# Tuning an antibody Fv against a bacterial thiazole biosynthesis protein

The target is a small bacterial protein involved in thiazole biosynthesis. The site is a largely hydrophobic stretch of strands, bordered by loops and a short polar helix.

Target: MILILNGQPCDTAAGTVAQLLDEKGIDADGTAVAVSEQVVPRSQWESTPLTEGVAVEILTAVQGG

Starting Fv: VH: EVQLQQSGGELAKPGASVKMSCKSSGYTFTKLDIHWAKQAAGAGLEWIGYIIPGSGNTAYNAAFKGKATLAADKSSSTAYMAAAALTSEDSAVYYCAREDNNYIDYWGQGTTLTVSS VL: DVLMTQAPLTLPVSLGDQASISCRSSQAFPSFVSTGYVEWYLQKPGQSPALLIYKASNRFSGVPDRFSGSGSGTDFTLKISRVEAEDLGVYYCFQNLFVPFTFGGGTKLEIK

The two are predicted to dock like this:
């Protein structure tokens, strides 16, 4: 399917937020995800489906201390 | 109406393990995540992790990986936290708390753990 | 880890004063998240924490309207328009967007 990831078209086989993060090799720690401008809490990543054309935002916190 | 009733205070020796409980009532236990936090005497709050009671899935603060283990028993609507290899640094009040709609709204009363010599 | 830095550490007030507590995060909360995913808690002496504000600015049920939260990006503020005796205790901010979730160091509101 094609979705909009961080403002760019993305062809993906992922069906859920968790699968998309795994496909992209993104560390769950320090990461936040929004789908259609709604935050998806980490506890819901495995149960949150992705659909054709959906906007997904992935943020990783900058290392700091 | 919503209540998180935590188990009573614990006195433990160094090197021991403890298991404390958090019994939920007034809502459907499997619908909402349970978080745990630590507050040592004279210190602030530190997030330990959460458990999703419906699936048993957990996430931990890296500082508590290997120290704390979270579990849930759906049949008794009870969440558990076990802590192993105790030291005096583990002496604290431990809280469970419920997350609803992306924020923590209700807290248990806390369980005091004292690790002595 | 996202650090939440509170100021001041101790806030002496007279009853009826305004009080303002700041919380600064080491990571910006971007605008598309729509809120700060920042919560404020009051822990009264000998009690567990109690929720005051969620998503930066929403008062939790039963919280008096003298409490207000604001902020975005890295800067968040809790204000108490007229301090009452029941408001005394330690205030914590909390971010719950980035794991590990993190608390601020606390601000003790006390009578001077």

All structures and effects of sequence changes here come from computer prediction, and none is measured. Binder residues carry H: or L: for the heavy or light chain, and target residues have no prefix. Numbering is sequential along each chain. Each round builds on the best design so far, the working design.

## Round 1: H:Y50E and L:Q27K

Predicted binding places H:Y50E with L:Q27K far below the working design. In CDR-H2, H:Tyr50 packs against Ser43 and hydrogen-bonds to its backbone. In CDR-L1, L:Gln27 touches Ala61 and bonds to the Val62 backbone. Both replacements put charge beside uncharged partners, a plausible cost, but the variant has no reliable pose to inspect.

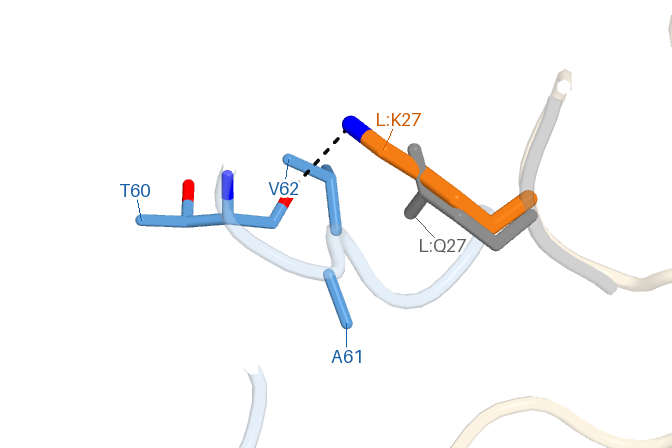
L:Q27K near Thr60, Ala61 and Val62, with the old side chain gray, the new one orange and target residues blue. The close-ups each come from a single predicted structure, whose polar contacts are dashed; the discussion ignores those that don't recur across predictions.

## Round 2: H:D33Q and H:Y50G

The model says H:D33Q with H:Y50G greatly weakens the interface. H:Asp33 in CDR-H1 hydrogen-bonds to Ser43, so both changes alter partners of the same serine. Glutamine is longer and neutral, while glycine removes the ring entirely. The resulting pose is uncertain.

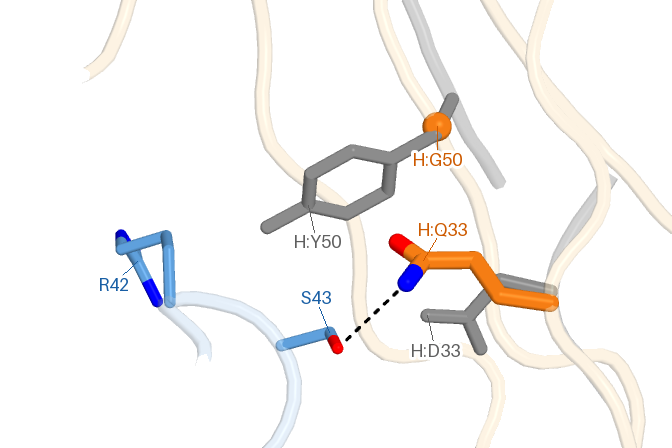
H:D33Q and H:Y50G beside Arg42 and Ser43.

## Round 3: L:Q27V and L:F98H

Predicted affinity after L:Q27V with L:F98H turns out much lower. L:Phe98 in CDR-L3 rests on Ala32 and Ala61, a nonpolar surface that may suit histidine poorly. Valine also cannot make the side-chain hydrogen bond of L:Gln27. Either could matter, and no dependable pose emerges.

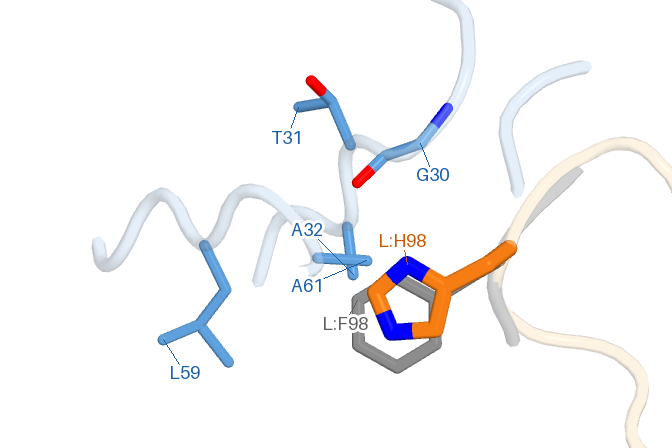
L:F98H overlaid near Gly30, Thr31, Ala32, Leu59 and Ala61.

## Round 4: H:D33F and H:Y50L

Judged against the working design, H:D33F with H:Y50L gives greatly diminished predicted binding. Neither new side chain can hydrogen-bond to Ser43. The model cannot place this variant confidently, but my reading is that the serine needs polar partners.

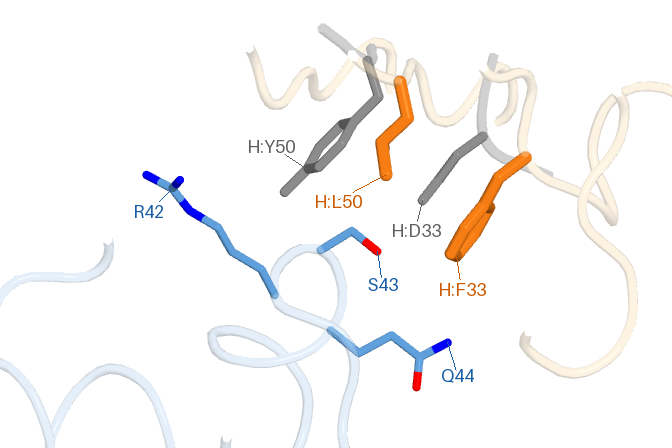
H:D33F and H:Y50L beside Arg42, Ser43 and Gln44.

## Round 5: L:Y37M and L:F98I

Following L:Y37M with L:F98I, modelled binding is about the same. In CDR-L1, methionine keeps the contact L:Tyr37 makes with Val39. L:Ile98 keeps Ala61 and trades Ala32 for Leu59. Elsewhere, L:Phe32 loses Leu59 and L:Val99 loses Arg42. Neither aromatic ring seems essential, but the working design stays as it is.

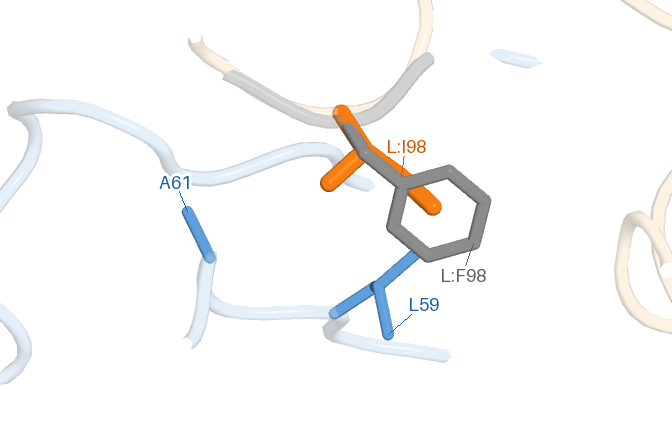
L:F98I overlaid near Leu59 and Ala61.

## Round 6: H:A59P and L:V99I

The prediction puts H:A59P with L:V99I below the working design. H:Ala59 in CDR-H2 only grazes Arg42. L:Val99 in CDR-L3 packs against that arginine and shares a backbone hydrogen bond with Gly30. Proline may strain the backbone, or isoleucine may crowd the contact, but the pose is too uncertain to tell.

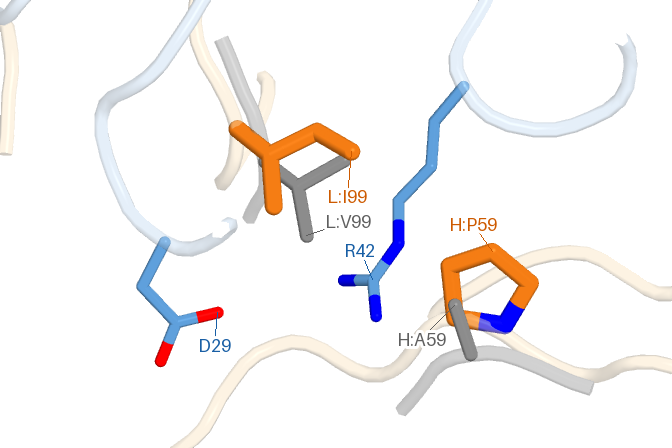
L:V99I and H:A59P near Asp29 and Arg42.

## Round 7: H:Y50L and L:F98Y

According to the model, H:Y50L with L:F98Y weakens the interface. Leucine again removes a hydrogen-bonding partner of Ser43, and tyrosine brings a hydroxyl toward Ala32 and Ala61. No trustworthy pose results, and the two effects cannot be separated.

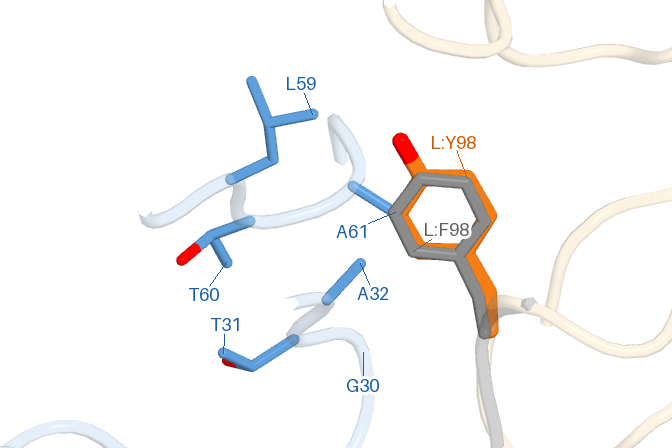
L:F98Y overlaid near Gly30 to Ala32 and Leu59 to Ala61.

## Round 8: L:F98M

Computed affinity with L:F98M comes out higher, and this becomes the working design. Where phenylalanine covers Ala32 and Ala61, methionine merely brushes Leu59, so local packing does not explain the gain.

The flexible side chain may instead let the Fv settle differently, since the pose shifts. H:Asp33 and H:Tyr50 leave Ser43, the former for a salt bridge with Arg42 and the latter for a hydrogen bond to the Gly30 backbone. The H:Lys31 backbone now bonds to Ser43.

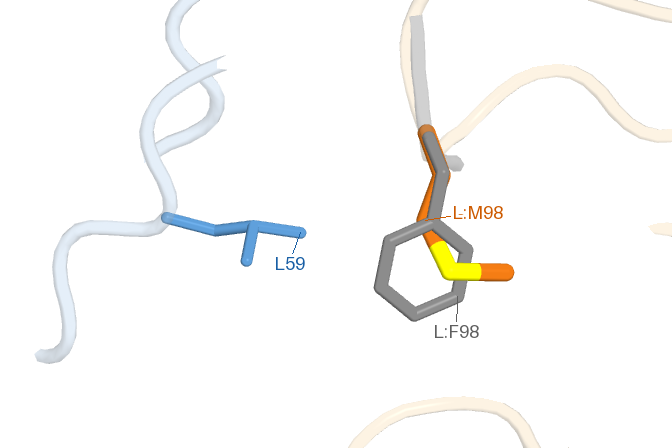
L:F98M overlaid next to Leu59.

## Round 9: H:N57Y and L:F32L

Relative to the working design, H:N57Y with L:F32L is predicted to bind far less well. H:Asn57 in CDR-H2 lightly touches Ala28 and Asp29, while L:Phe32 in CDR-L1 lies against Ala34 and Glu57. Tyrosine may be too bulky, or leucine may cover the strands less well. There is no reliable pose to decide between these.

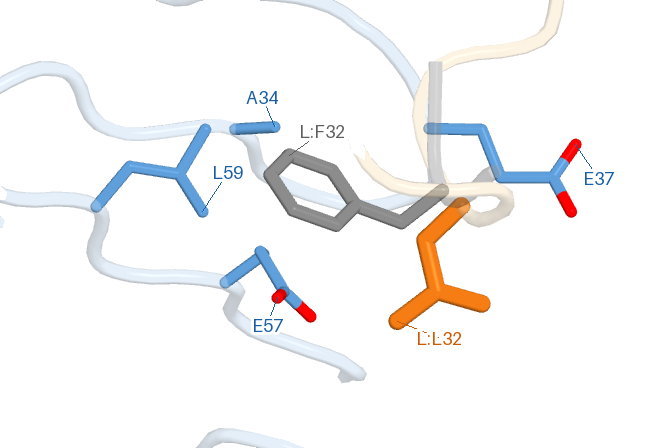
L:F32L near Ala34, Glu37, Glu57 and Leu59.

## Round 10: H:D33G and L:Y37Q

After H:D33G with L:Y37Q, predicted binding is reduced. Glycine gives up the Arg42 salt bridge and makes no stable contact. Glutamine still reaches Val39, though it is a more polar partner.

The pose moves, losing the new hydrogen bonds from H:Lys31 and H:Tyr50. H:Ile52 switches from Arg42 to Ser43, H:Asn57 bonds to Glu46, and H:Lys65 pairs with Asp29. These gains apparently fail to cover the losses.

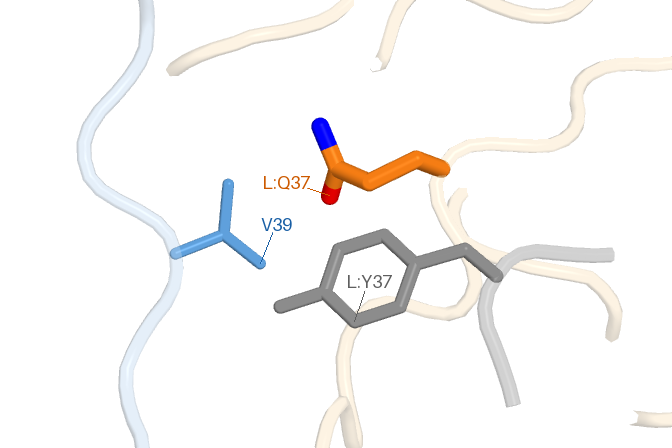
L:Y37Q beside Val39.

## Round 11: L:Q27I and L:G36N

The model places L:Q27I with L:G36N above the working design, and both are kept. L:Gln27 has no lasting contact in the current pose, whereas isoleucine packs against Ala61, a good nonpolar match. Position 36, also in CDR-L1, makes no consistent contact before or after.

The pose shifts again. H:Asp33 and H:Tyr50 return to Ser43, and the salt bridge and hydrogen bonds gained in round 8 go. Isoleucine is the more visible contributor, but asparagine could influence the loop's shape.

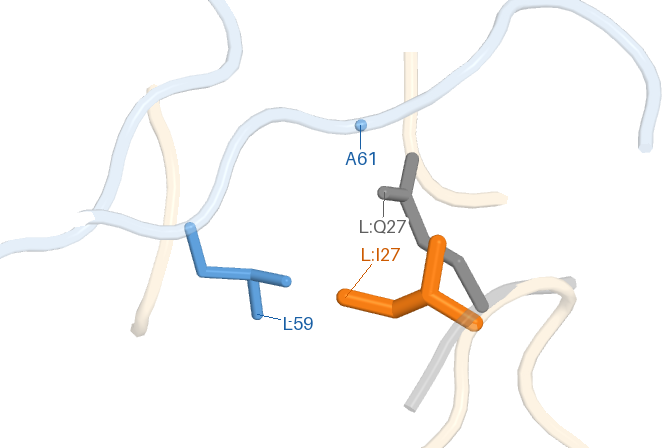
L:Q27I overlaid near Leu59 and Ala61.

## Round 12: L:P30W and L:V33P

The model says L:P30W with L:V33P strengthens the interface, so both CDR-L1 changes carry forward. L:Pro30 reaches only Leu59, but tryptophan spreads across Ala32, Val33, Ala34, Val39, Glu57 and Leu59. A broad ring suits this mostly hydrophobic face.

L:Pro33 drops the valine's contact with Val39, while L:Thr35 picks that residue up and L:Phe32 gains Glu37. The added coverage probably helps, although proline may contribute by shaping the loop.

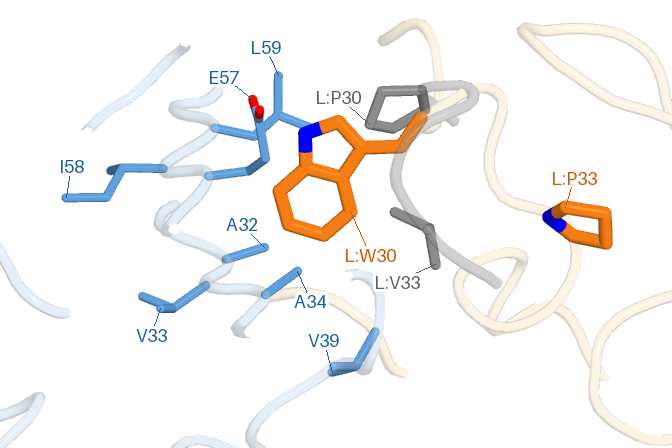
L:P30W and L:V33P near Ala32 to Ala34, Val39 and Glu57 to Leu59.

## Round 13: L:M98R

Predicted affinity following L:M98R is much lower. By now L:Met98 nestles against Gly30, Thr31, Ala32, Leu59, Thr60 and Ala61. None offers a countercharge, so burying arginine here is likely costly. The variant has no dependable pose.

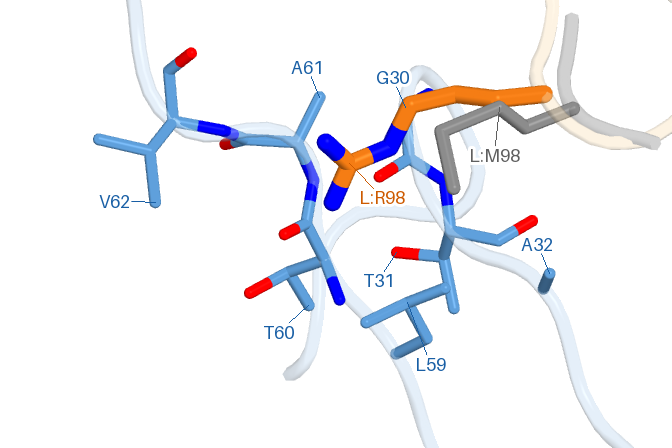
L:M98R overlaid near Gly30 to Ala32 and Leu59 to Val62.

## Round 14: L:Y37L and L:L97W

Compared with the working design, L:Y37L with L:L97W gives diminished computed binding. L:Leu37 retains Val39. In CDR-L3, L:Trp97 keeps the leucine's contacts with Ala32 and Val39 and adds Leu59, while L:Phe32 gains Ala34. The contacts do not explain the drop, though another large ring may crowd the surface L:Trp30 already covers.

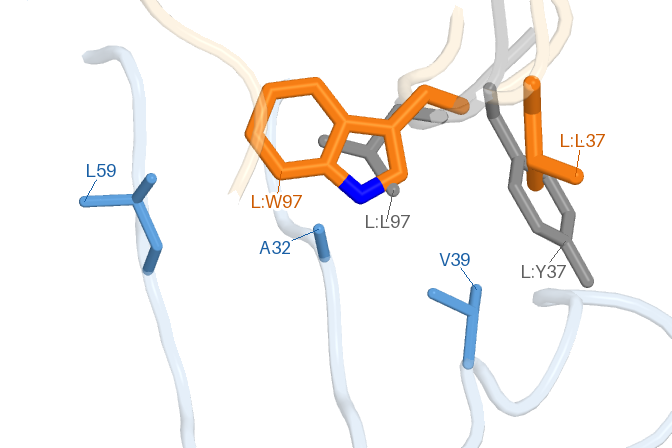
L:L97W and L:Y37L near Ala32, Val39 and Leu59.

## Round 15: H:A59K

With H:A59K, modelled binding is reduced. Alanine only skims Arg42. Lysine forms a salt bridge with Asp29 but also brings its positive charge close to that arginine. The repulsion plausibly outweighs the new pairing.

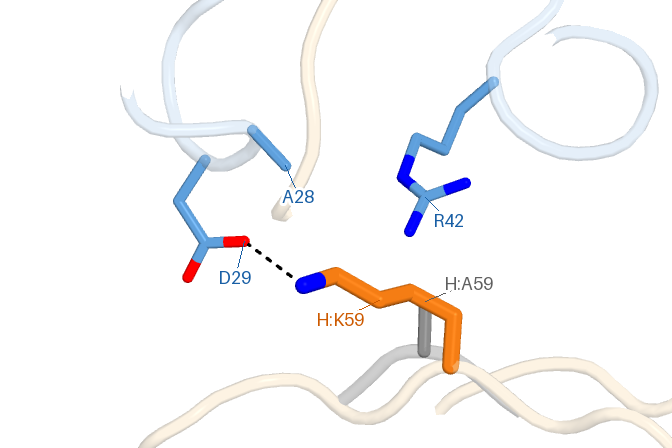
H:A59K near Ala28, Asp29 and Arg42.

## Round 16: H:I34L and L:Y37L

The prediction ranks H:I34L with L:Y37L above the working design, and both are kept. Position 34 in CDR-H1 makes no persistent target contact with either side chain. Leucine at L:37 preserves the nonpolar contact with Val39, and H:Asn102 loses Pro41. Nothing in these contacts accounts for the gain.

Since L:Y37L also appears in round 14, L:Trp97 looks like the liability there, although H:Leu34 could be helping indirectly here.

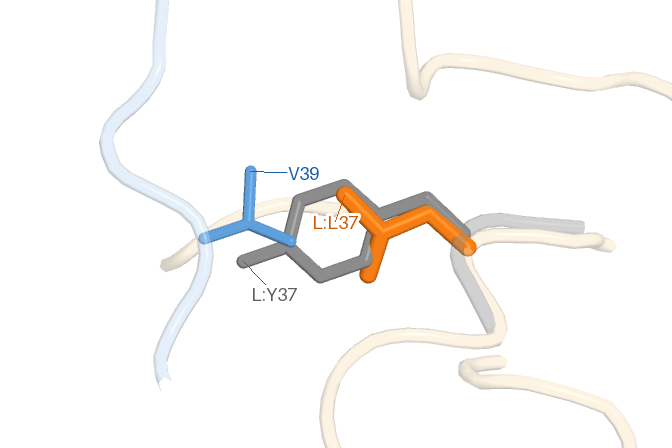
L:Y37L beside Val39.

## The final design

The round 16 design is the best overall, with a confidently modelled interface and far better predicted binding than the start. It carries H:I34L, L:Q27I, L:P30W, L:V33P, L:G36N, L:Y37L and L:F98M.

Final Fv: VH: EVQLQQSGGELAKPGASVKMSCKSSGYTFTKLDLHWAKQAAGAGLEWIGYIIPGSGNTAYNAAFKGKATLAADKSSSTAYMAAAALTSEDSAVYYCAREDNNYIDYWGQGTTLTVSS VL: DVLMTQAPLTLPVSLGDQASISCRSSIAFWSFPSTNLVEWYLQKPGQSPALLIYKASNRFSGVPDRFSGSGSGTDFTLKISRVEAEDLGVYYCFQNLMVPFTFGGGTKLEIK

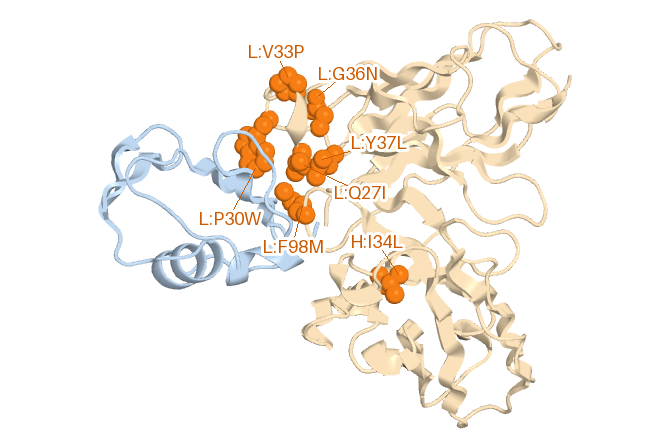
The final complex, with the target pale blue, the binder pale orange and changed side chains as orange spheres.

## What this target wants

The predictions favor hydrophobic coverage of the strands by the light chain. That means a broad ring at L:30 over Ala32, Ala34 and Leu59, flexible methionine at L:98, isoleucine at L:27 against Ala61, and leucines at L:37 and L:97 against Val39. Around these, L:Phe32 covers Glu37 and Glu57, L:Ser34 hydrogen-bonds to Glu37 and Gln38, and L:Val99 holds the Gly30 backbone and packs against Arg42.

At the helix, they favor keeping H:Asp33 and H:Tyr50 as polar partners for Ser43, with H:Ile52 packed alongside. Every variant replacing either polar partner fares worse, though always in combination with another change.

The clearest things to avoid are arginine at L:98 and lysine at H:59, next to Arg42. More tentatively, avoid polar rings at L:98 and extra bulk at L:97. An added contact or salt bridge does not by itself improve predicted binding.